# Editing a minibinder against NarJ

The target is the respiratory nitrate reductase chaperone NarJ from Rhodovulum.

Target sequence: MIVTLKALAAMLLPPCAGFKAATWDVADAMLAEDRLAPEVRRQLLPLLDEFHEMDLCNQQERFVALFGHSPALSLNLCMHMPSDEYTGLSDDPHGDKSDYLPHFLNTLAGRPEPEIRQVLAEAAPVFALLAIRLEAIGSSYAGVFRALLYLGATARDLGHRTVRAHSPYIADRPYKPARSGR

Starting binder sequence: NPPPGFYPEAAALRLYYEIVINRVRDKITEEEIEEFTEKFEELVSNPKTIEEAKEFIKKVKEYENQ

Predicted complex (target, then binder):
């Protein structure tokens, strides 16, 4: 699943001209790798269409508005889990332990597929939290986190350990605390 | 903040290169793959040569039609 996971990681980076130009080649490669169910791929199509069709500057502005300074949608894993649980997720013998989700996923993609699925399953509460928050504001980015949840779902029979998702901004705020819009 | 060396344009090009090289792997030798990959990494690792890295991928992609 190296291509699929690296593609999902790249979708969570600030939009750039290179990815915009390559969008449908990336989508074709994900389809050929065949790690996502058809319904999960369909949920990615709105975002993929936007990467290809939307003006790059508008894409970059949207990205900053969603992920740039929002603690509730931070792409830093430590914002959504206890620090001791995060340490277990980011073990990489060859690199820095990355708190930054796009880098974390890109590094994870180099592992054997069963280990990838286990790590994604352990992080599933965070992905569920972000997916629901993004869905509540109508963002096509929710599809990325649903795909990550799908990839981890086949590993739950291999282990019971999951990290507990939390966010001080959700727990202390009047909108729904557990998921996007919570 | 992305880690050093992990920024959007380089990451996108590395992903696209991996896709392209996998599509042409059966049309080229392992020695050619090593040479292409070494050249690509040289170009993509330097911001001043990012456009040359894009052009290099296009040249490698042409092997799909052989």

All structures and binding effects described here are computed predictions rather than measurements.

## Step 1: I19→N

Problem: What happens when I19, in the binder's first helix, becomes asparagine?

Solution: Predicted affinity falls sharply. I19 rests against target V26 and A29, whereas the variant cannot be placed on the target with confidence. A polar amide probably suits this nonpolar patch poorly. The starting design remains the parent, the best design so far and the one that receives the next edit.

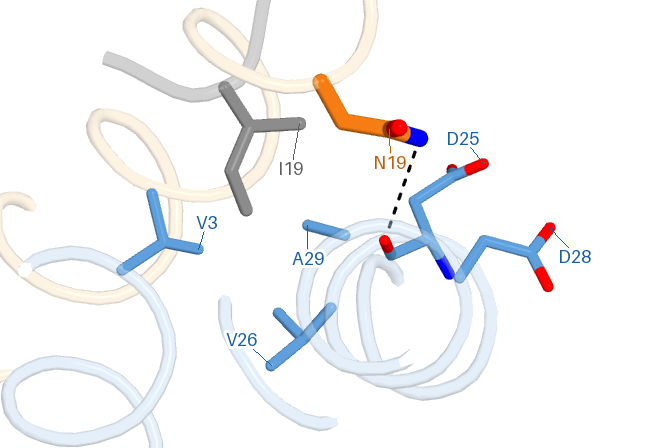
I19→N, with the old side chain gray, the new one orange, and target V3, D25, V26, D28 and A29 blue. Dashes in these pictures mark polar contacts in a single prediction; the text counts only contacts that most of the models share.

## Step 2: E9→Y

Problem: How does the binder fare with tyrosine replacing E9, early in helix 1?

Solution: It scores far below the parent. E9 touches target C16, but with tyrosine no reliable binding arrangement emerges. The ring may fit badly where the flexible glutamate lies. E9 stays.

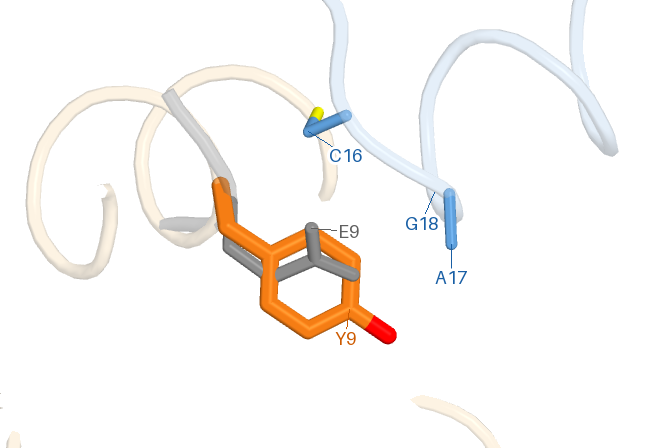
E9→Y overlaid on the parent's pose, beside target C16, A17 and G18.

## Step 3: P8→A

Problem: What does alanine do in place of binder P8, near the start of helix 1?

Solution: The modelled interaction gets much stronger. P8 contacts target L13, P14 and C16, and A8 keeps the latter two. Binder E9 gains a hydrogen bond to the backbone of target A17, while binder P2 leaves target Y100 and binder F6 leaves target L13 and P102. Removing the rigid proline ring may let this end of the helix settle differently. P8→A is carried forward.

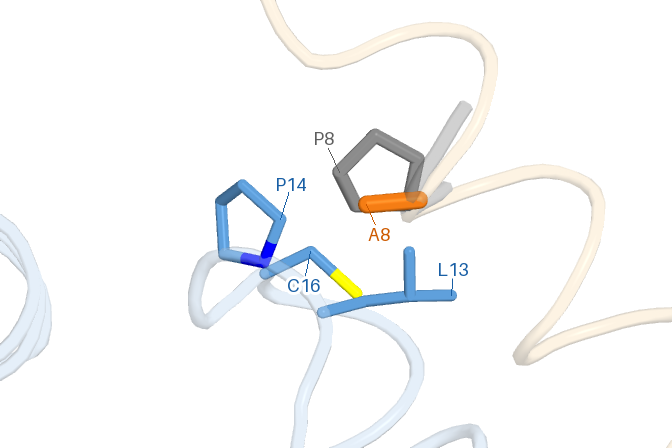
P8→A beside target L13, P14 and C16.

## Step 4: A8→K

Problem: What if the binder's new A8 becomes lysine?

Solution: The variant is predicted to bind far worse. Alanine sits against target P14 and C16, while lysine leaves the binder's placement uncertain. A long, charged side chain is probably hard to accommodate against this target loop. A8 stays.

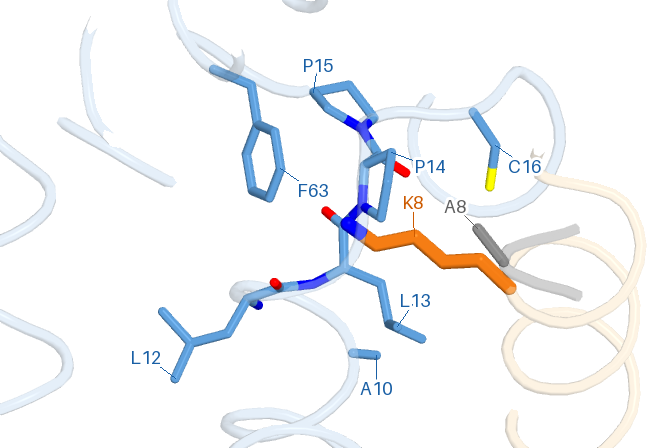
A8→K overlaid on the parent's pose, with target residues including L13, P14 and C16.

## Step 5: R23→N

Problem: How does asparagine compare with binder R23, late in helix 1?

Solution: It underperforms in silico. R23 forms a salt bridge with target D25, and the shorter, neutral N23 makes no lasting contact. The lost charge pair may contribute, though this edit alone cannot separate losing arginine from introducing asparagine. The parent is kept.

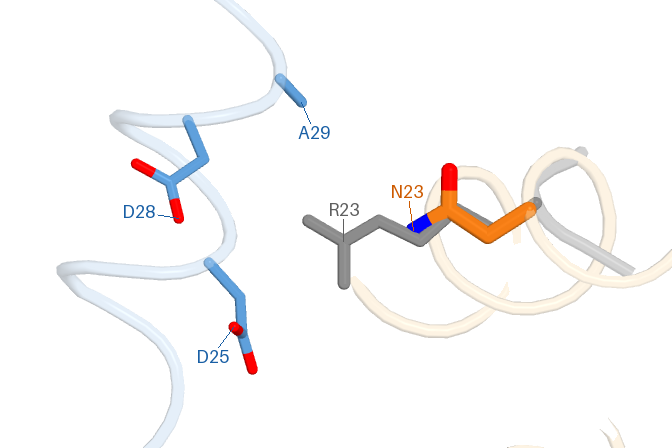
R23→N near target D25, D28 and A29.

## Step 6: E9→G

Problem: What follows from reducing binder E9 to glycine?

Solution: Predicted affinity falls steeply. In this parent, E9 lies against target C16 and A17 and hydrogen-bonds to the backbone of A17 and G18. The glycine variant yields no dependable complex, plausibly because it has no side chain for those contacts and may also loosen the helix. The edit is dropped.

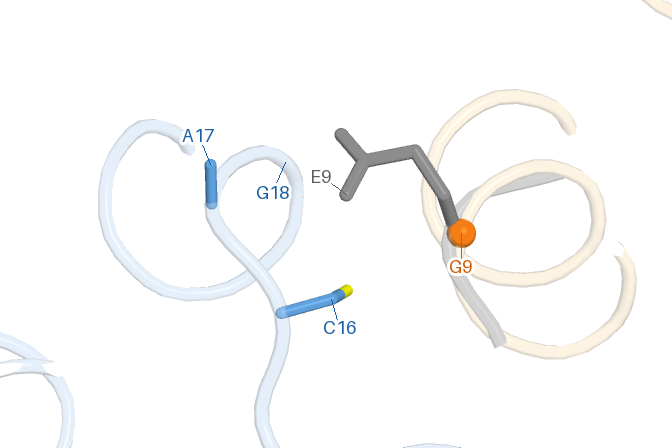
E9→G overlaid on the parent's pose, beside target C16, A17 and G18.

## Step 7: E9→Y

Problem: How does tyrosine at binder position 9 fare now that A8 is its neighbour?

Solution: Again the design scores far below the parent, and its position on the target is unresolved. Tyrosine probably cannot reproduce glutamate's hydrogen bonds to the backbone of target A17 and G18, a job well suited to a carboxylate. E9 stays.

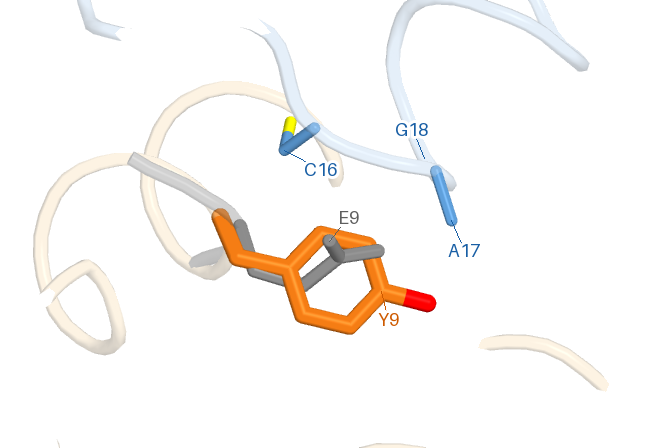
E9→Y overlaid on the A8 parent's pose, beside target C16, A17 and G18.

## Step 8: A11→R

Problem: What is the effect of arginine at A11, in binder helix 1?

Solution: The modelled interaction gets much weaker. A11 only grazes target L13, whereas R11 packs against it, and binder K61 gains a salt bridge to target D25. These added contacts do not explain the decline. The parent keeps A11.

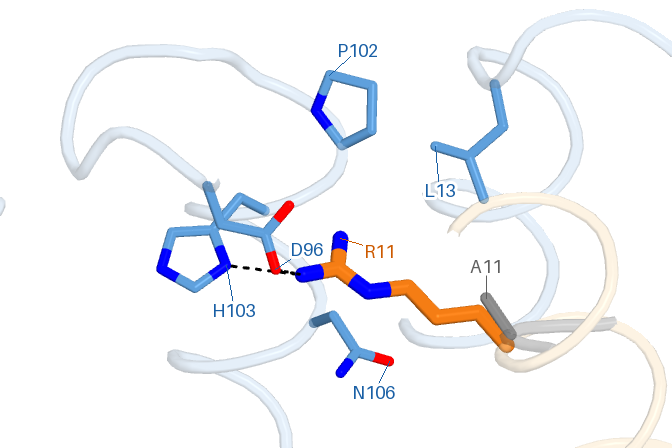
A11→R among target L13, D96, P102, H103 and N106.

## Step 9: K54→L

Problem: What happens when K54, in binder helix 3, becomes leucine?

Solution: Predicted affinity rises sharply. K54 hardly reaches target A21, but L54 nestles against it. Binder L13 also gains contact with target G18, and binder K61 forms a salt bridge with target D25. Leucine likely makes a better partner for alanine's methyl group than charged lysine does. K54→L joins P8→A in the parent.

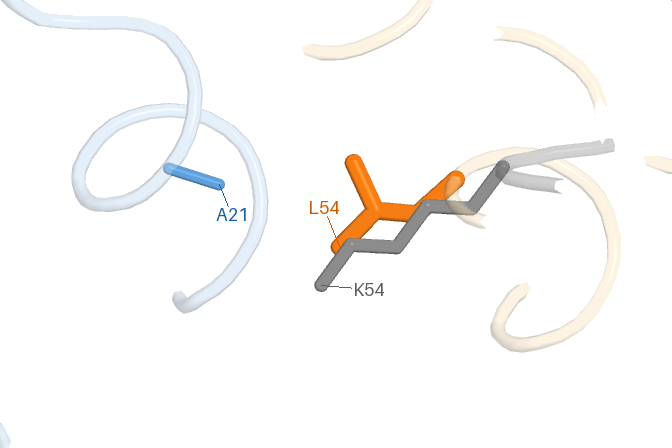
K54→L beside target A21.

## Step 10: F36→Y

Problem: What does tyrosine do in place of F36, in binder helix 2?

Solution: The design scores about level with the parent. Neither ring makes steady contact with the target, which probably explains why an added hydroxyl matters so little. F36 stays.

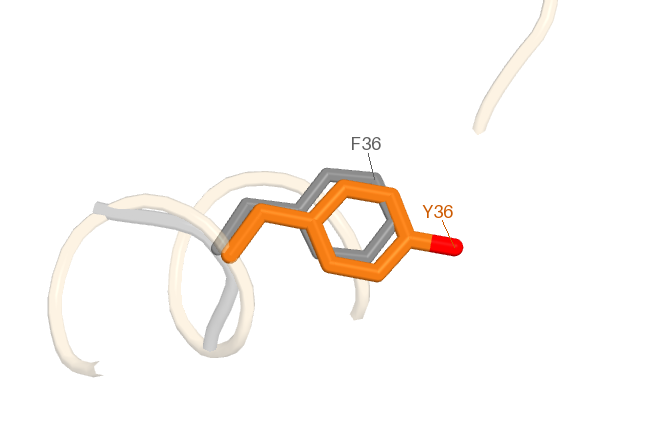
F36→Y, with no target residue close enough to draw.

## Step 11: I19→F

Problem: How does phenylalanine compare with isoleucine at binder position 19?

Solution: The variant underperforms in silico by a wide margin. I19 now contacts target V3, V26 and A29, while F19 gives no trustworthy bound structure. Together with the asparagine result, this suggests that the patch selects for size and shape as well as nonpolar character. I19 is retained.

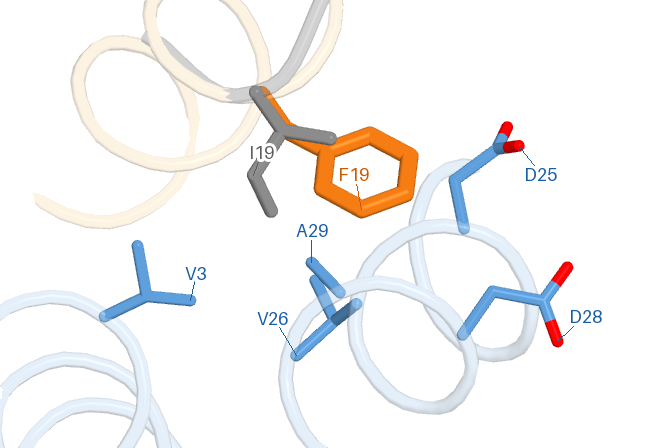
I19→F overlaid on the parent's pose, near target V3, D25, V26, D28 and A29.

## Step 12: E9→D

Problem: What if binder E9 becomes aspartate, one carbon shorter with the same charge?

Solution: The design is predicted to bind worse. D9 still touches target C16 but loses the packing against A17 and the hydrogen bonds to the backbone of A17 and G18. Binder A8 also trades target P14 for C16. Glutamate's reach appears to matter, beyond its charge. The parent is unchanged.

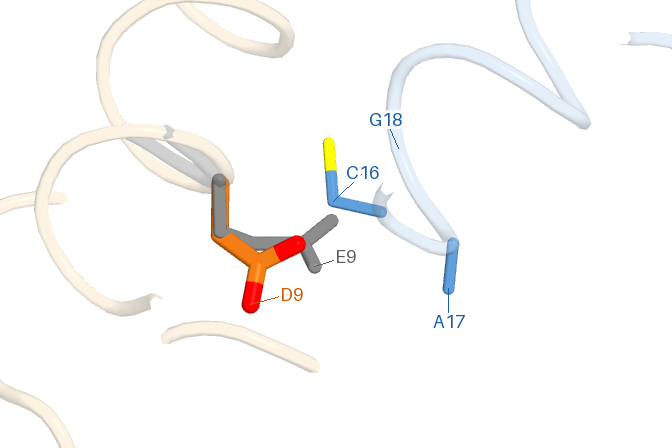
E9→D beside target C16, A17 and G18.

## Step 13: E18→M

Problem: What comes of putting methionine at E18, in binder helix 1?

Solution: Predicted affinity is essentially unchanged. A salt bridge with target K6 gives way to nonpolar contact with target V3. One may offset the other, or neither may count for much. The parent keeps E18.

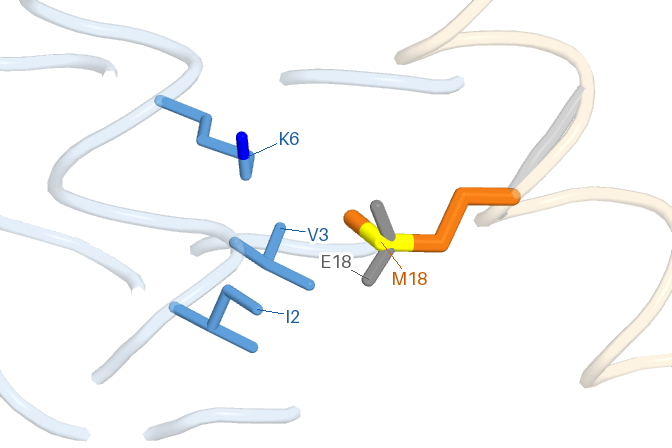
E18→M near target I2, V3 and K6.

## Step 14: L15→I

Problem: How does the binder respond when L15, midway along helix 1, becomes its isomer isoleucine?

Solution: The modelled interaction gets far weaker. L15 lies against target K6, A7 and V26, whereas I15 meets K6, A10 and N106. Binder Y7 and A8 lose target L13, and binder A12 loses target F19, although binder A11 and K61 gain packing against target L13 and D25, respectively. Branching closer to the backbone may shift how the helix sits. L15 stays.

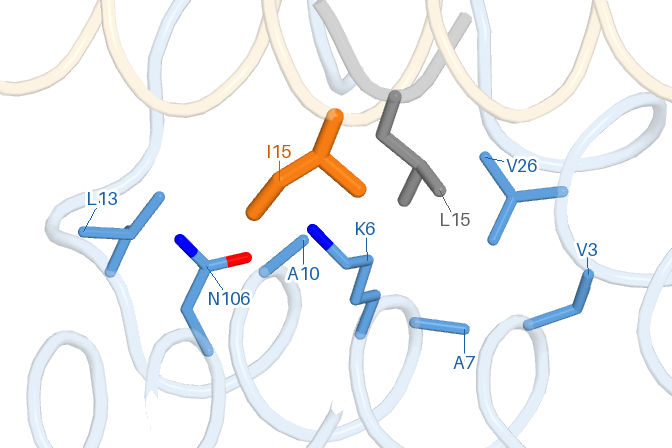
L15→I among target residues including K6, A7, A10, V26 and N106.

## Step 15: R23→A

Problem: What happens when binder R23 is trimmed to alanine?

Solution: The variant is predicted to bind about as well as the parent. R23 packs against target D25, bonds to its backbone and pairs with its charge, while A23 has no persistent target contact. The salt bridge therefore seems dispensable here. The contrast with asparagine could reflect alanine's greater preference for helices, or this parent's additional bridge from binder K61 to D25. The edit is not adopted.

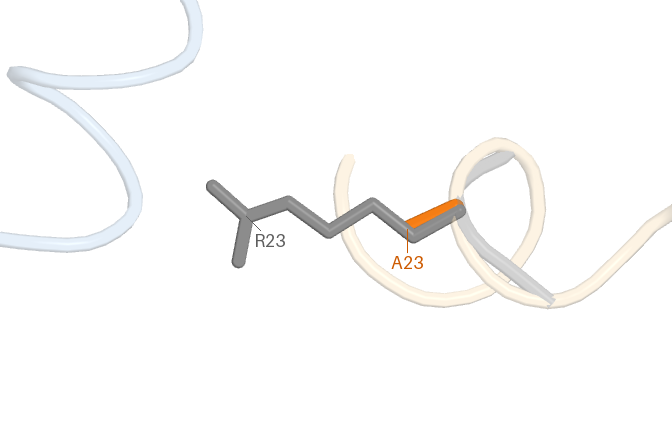
R23→A, with the parent overlaid on the variant's pose and no target residue close enough to draw.

## What the predictions favor against NarJ

The best design carries P8→A and K54→L, and it far outperforms the starting binder in silico.

Final binder sequence: NPPPGFYAEAAALRLYYEIVINRVRDKITEEEIEEFTEKFEELVSNPKTIEEALEFIKKVKEYENQ

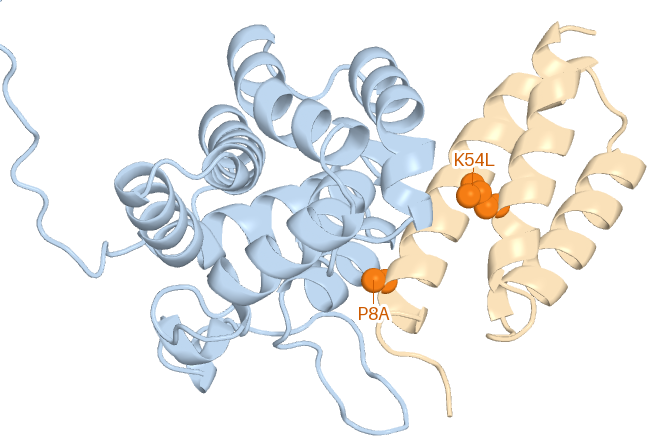
The final complex, with the target pale blue, the binder pale orange, and the side chains from P8→A and K54→L as orange spheres.

Binder helix 1 carries most of the modelled interface. The predictions favor a small alanine at position 8, against target L13 and P14, and glutamate at 9, long enough to hydrogen-bond to the backbone of target A17 and G18. Further along, they favor aliphatic side chains of particular shapes: leucine at 15, against target K6, A7 and V26, and isoleucine at 19, against target V3, V26 and A29. On helix 3, they prefer nonpolar leucine at 54, facing target A21.

Binder A12 meets target F19, and binder Y16 meets target A22 and D25, but no edit tests either position. The salt bridges from binder E18 and R23 each look replaceable, since methionine at 18 or alanine at 23 changes little.

The predictions argue against long, positive side chains at binder positions 8 and 11, glycine, aspartate or tyrosine at 9, isoleucine at 15, asparagine or phenylalanine at 19, and asparagine at 23. On this surface, they appear to reward a close fit more than added contacts alone.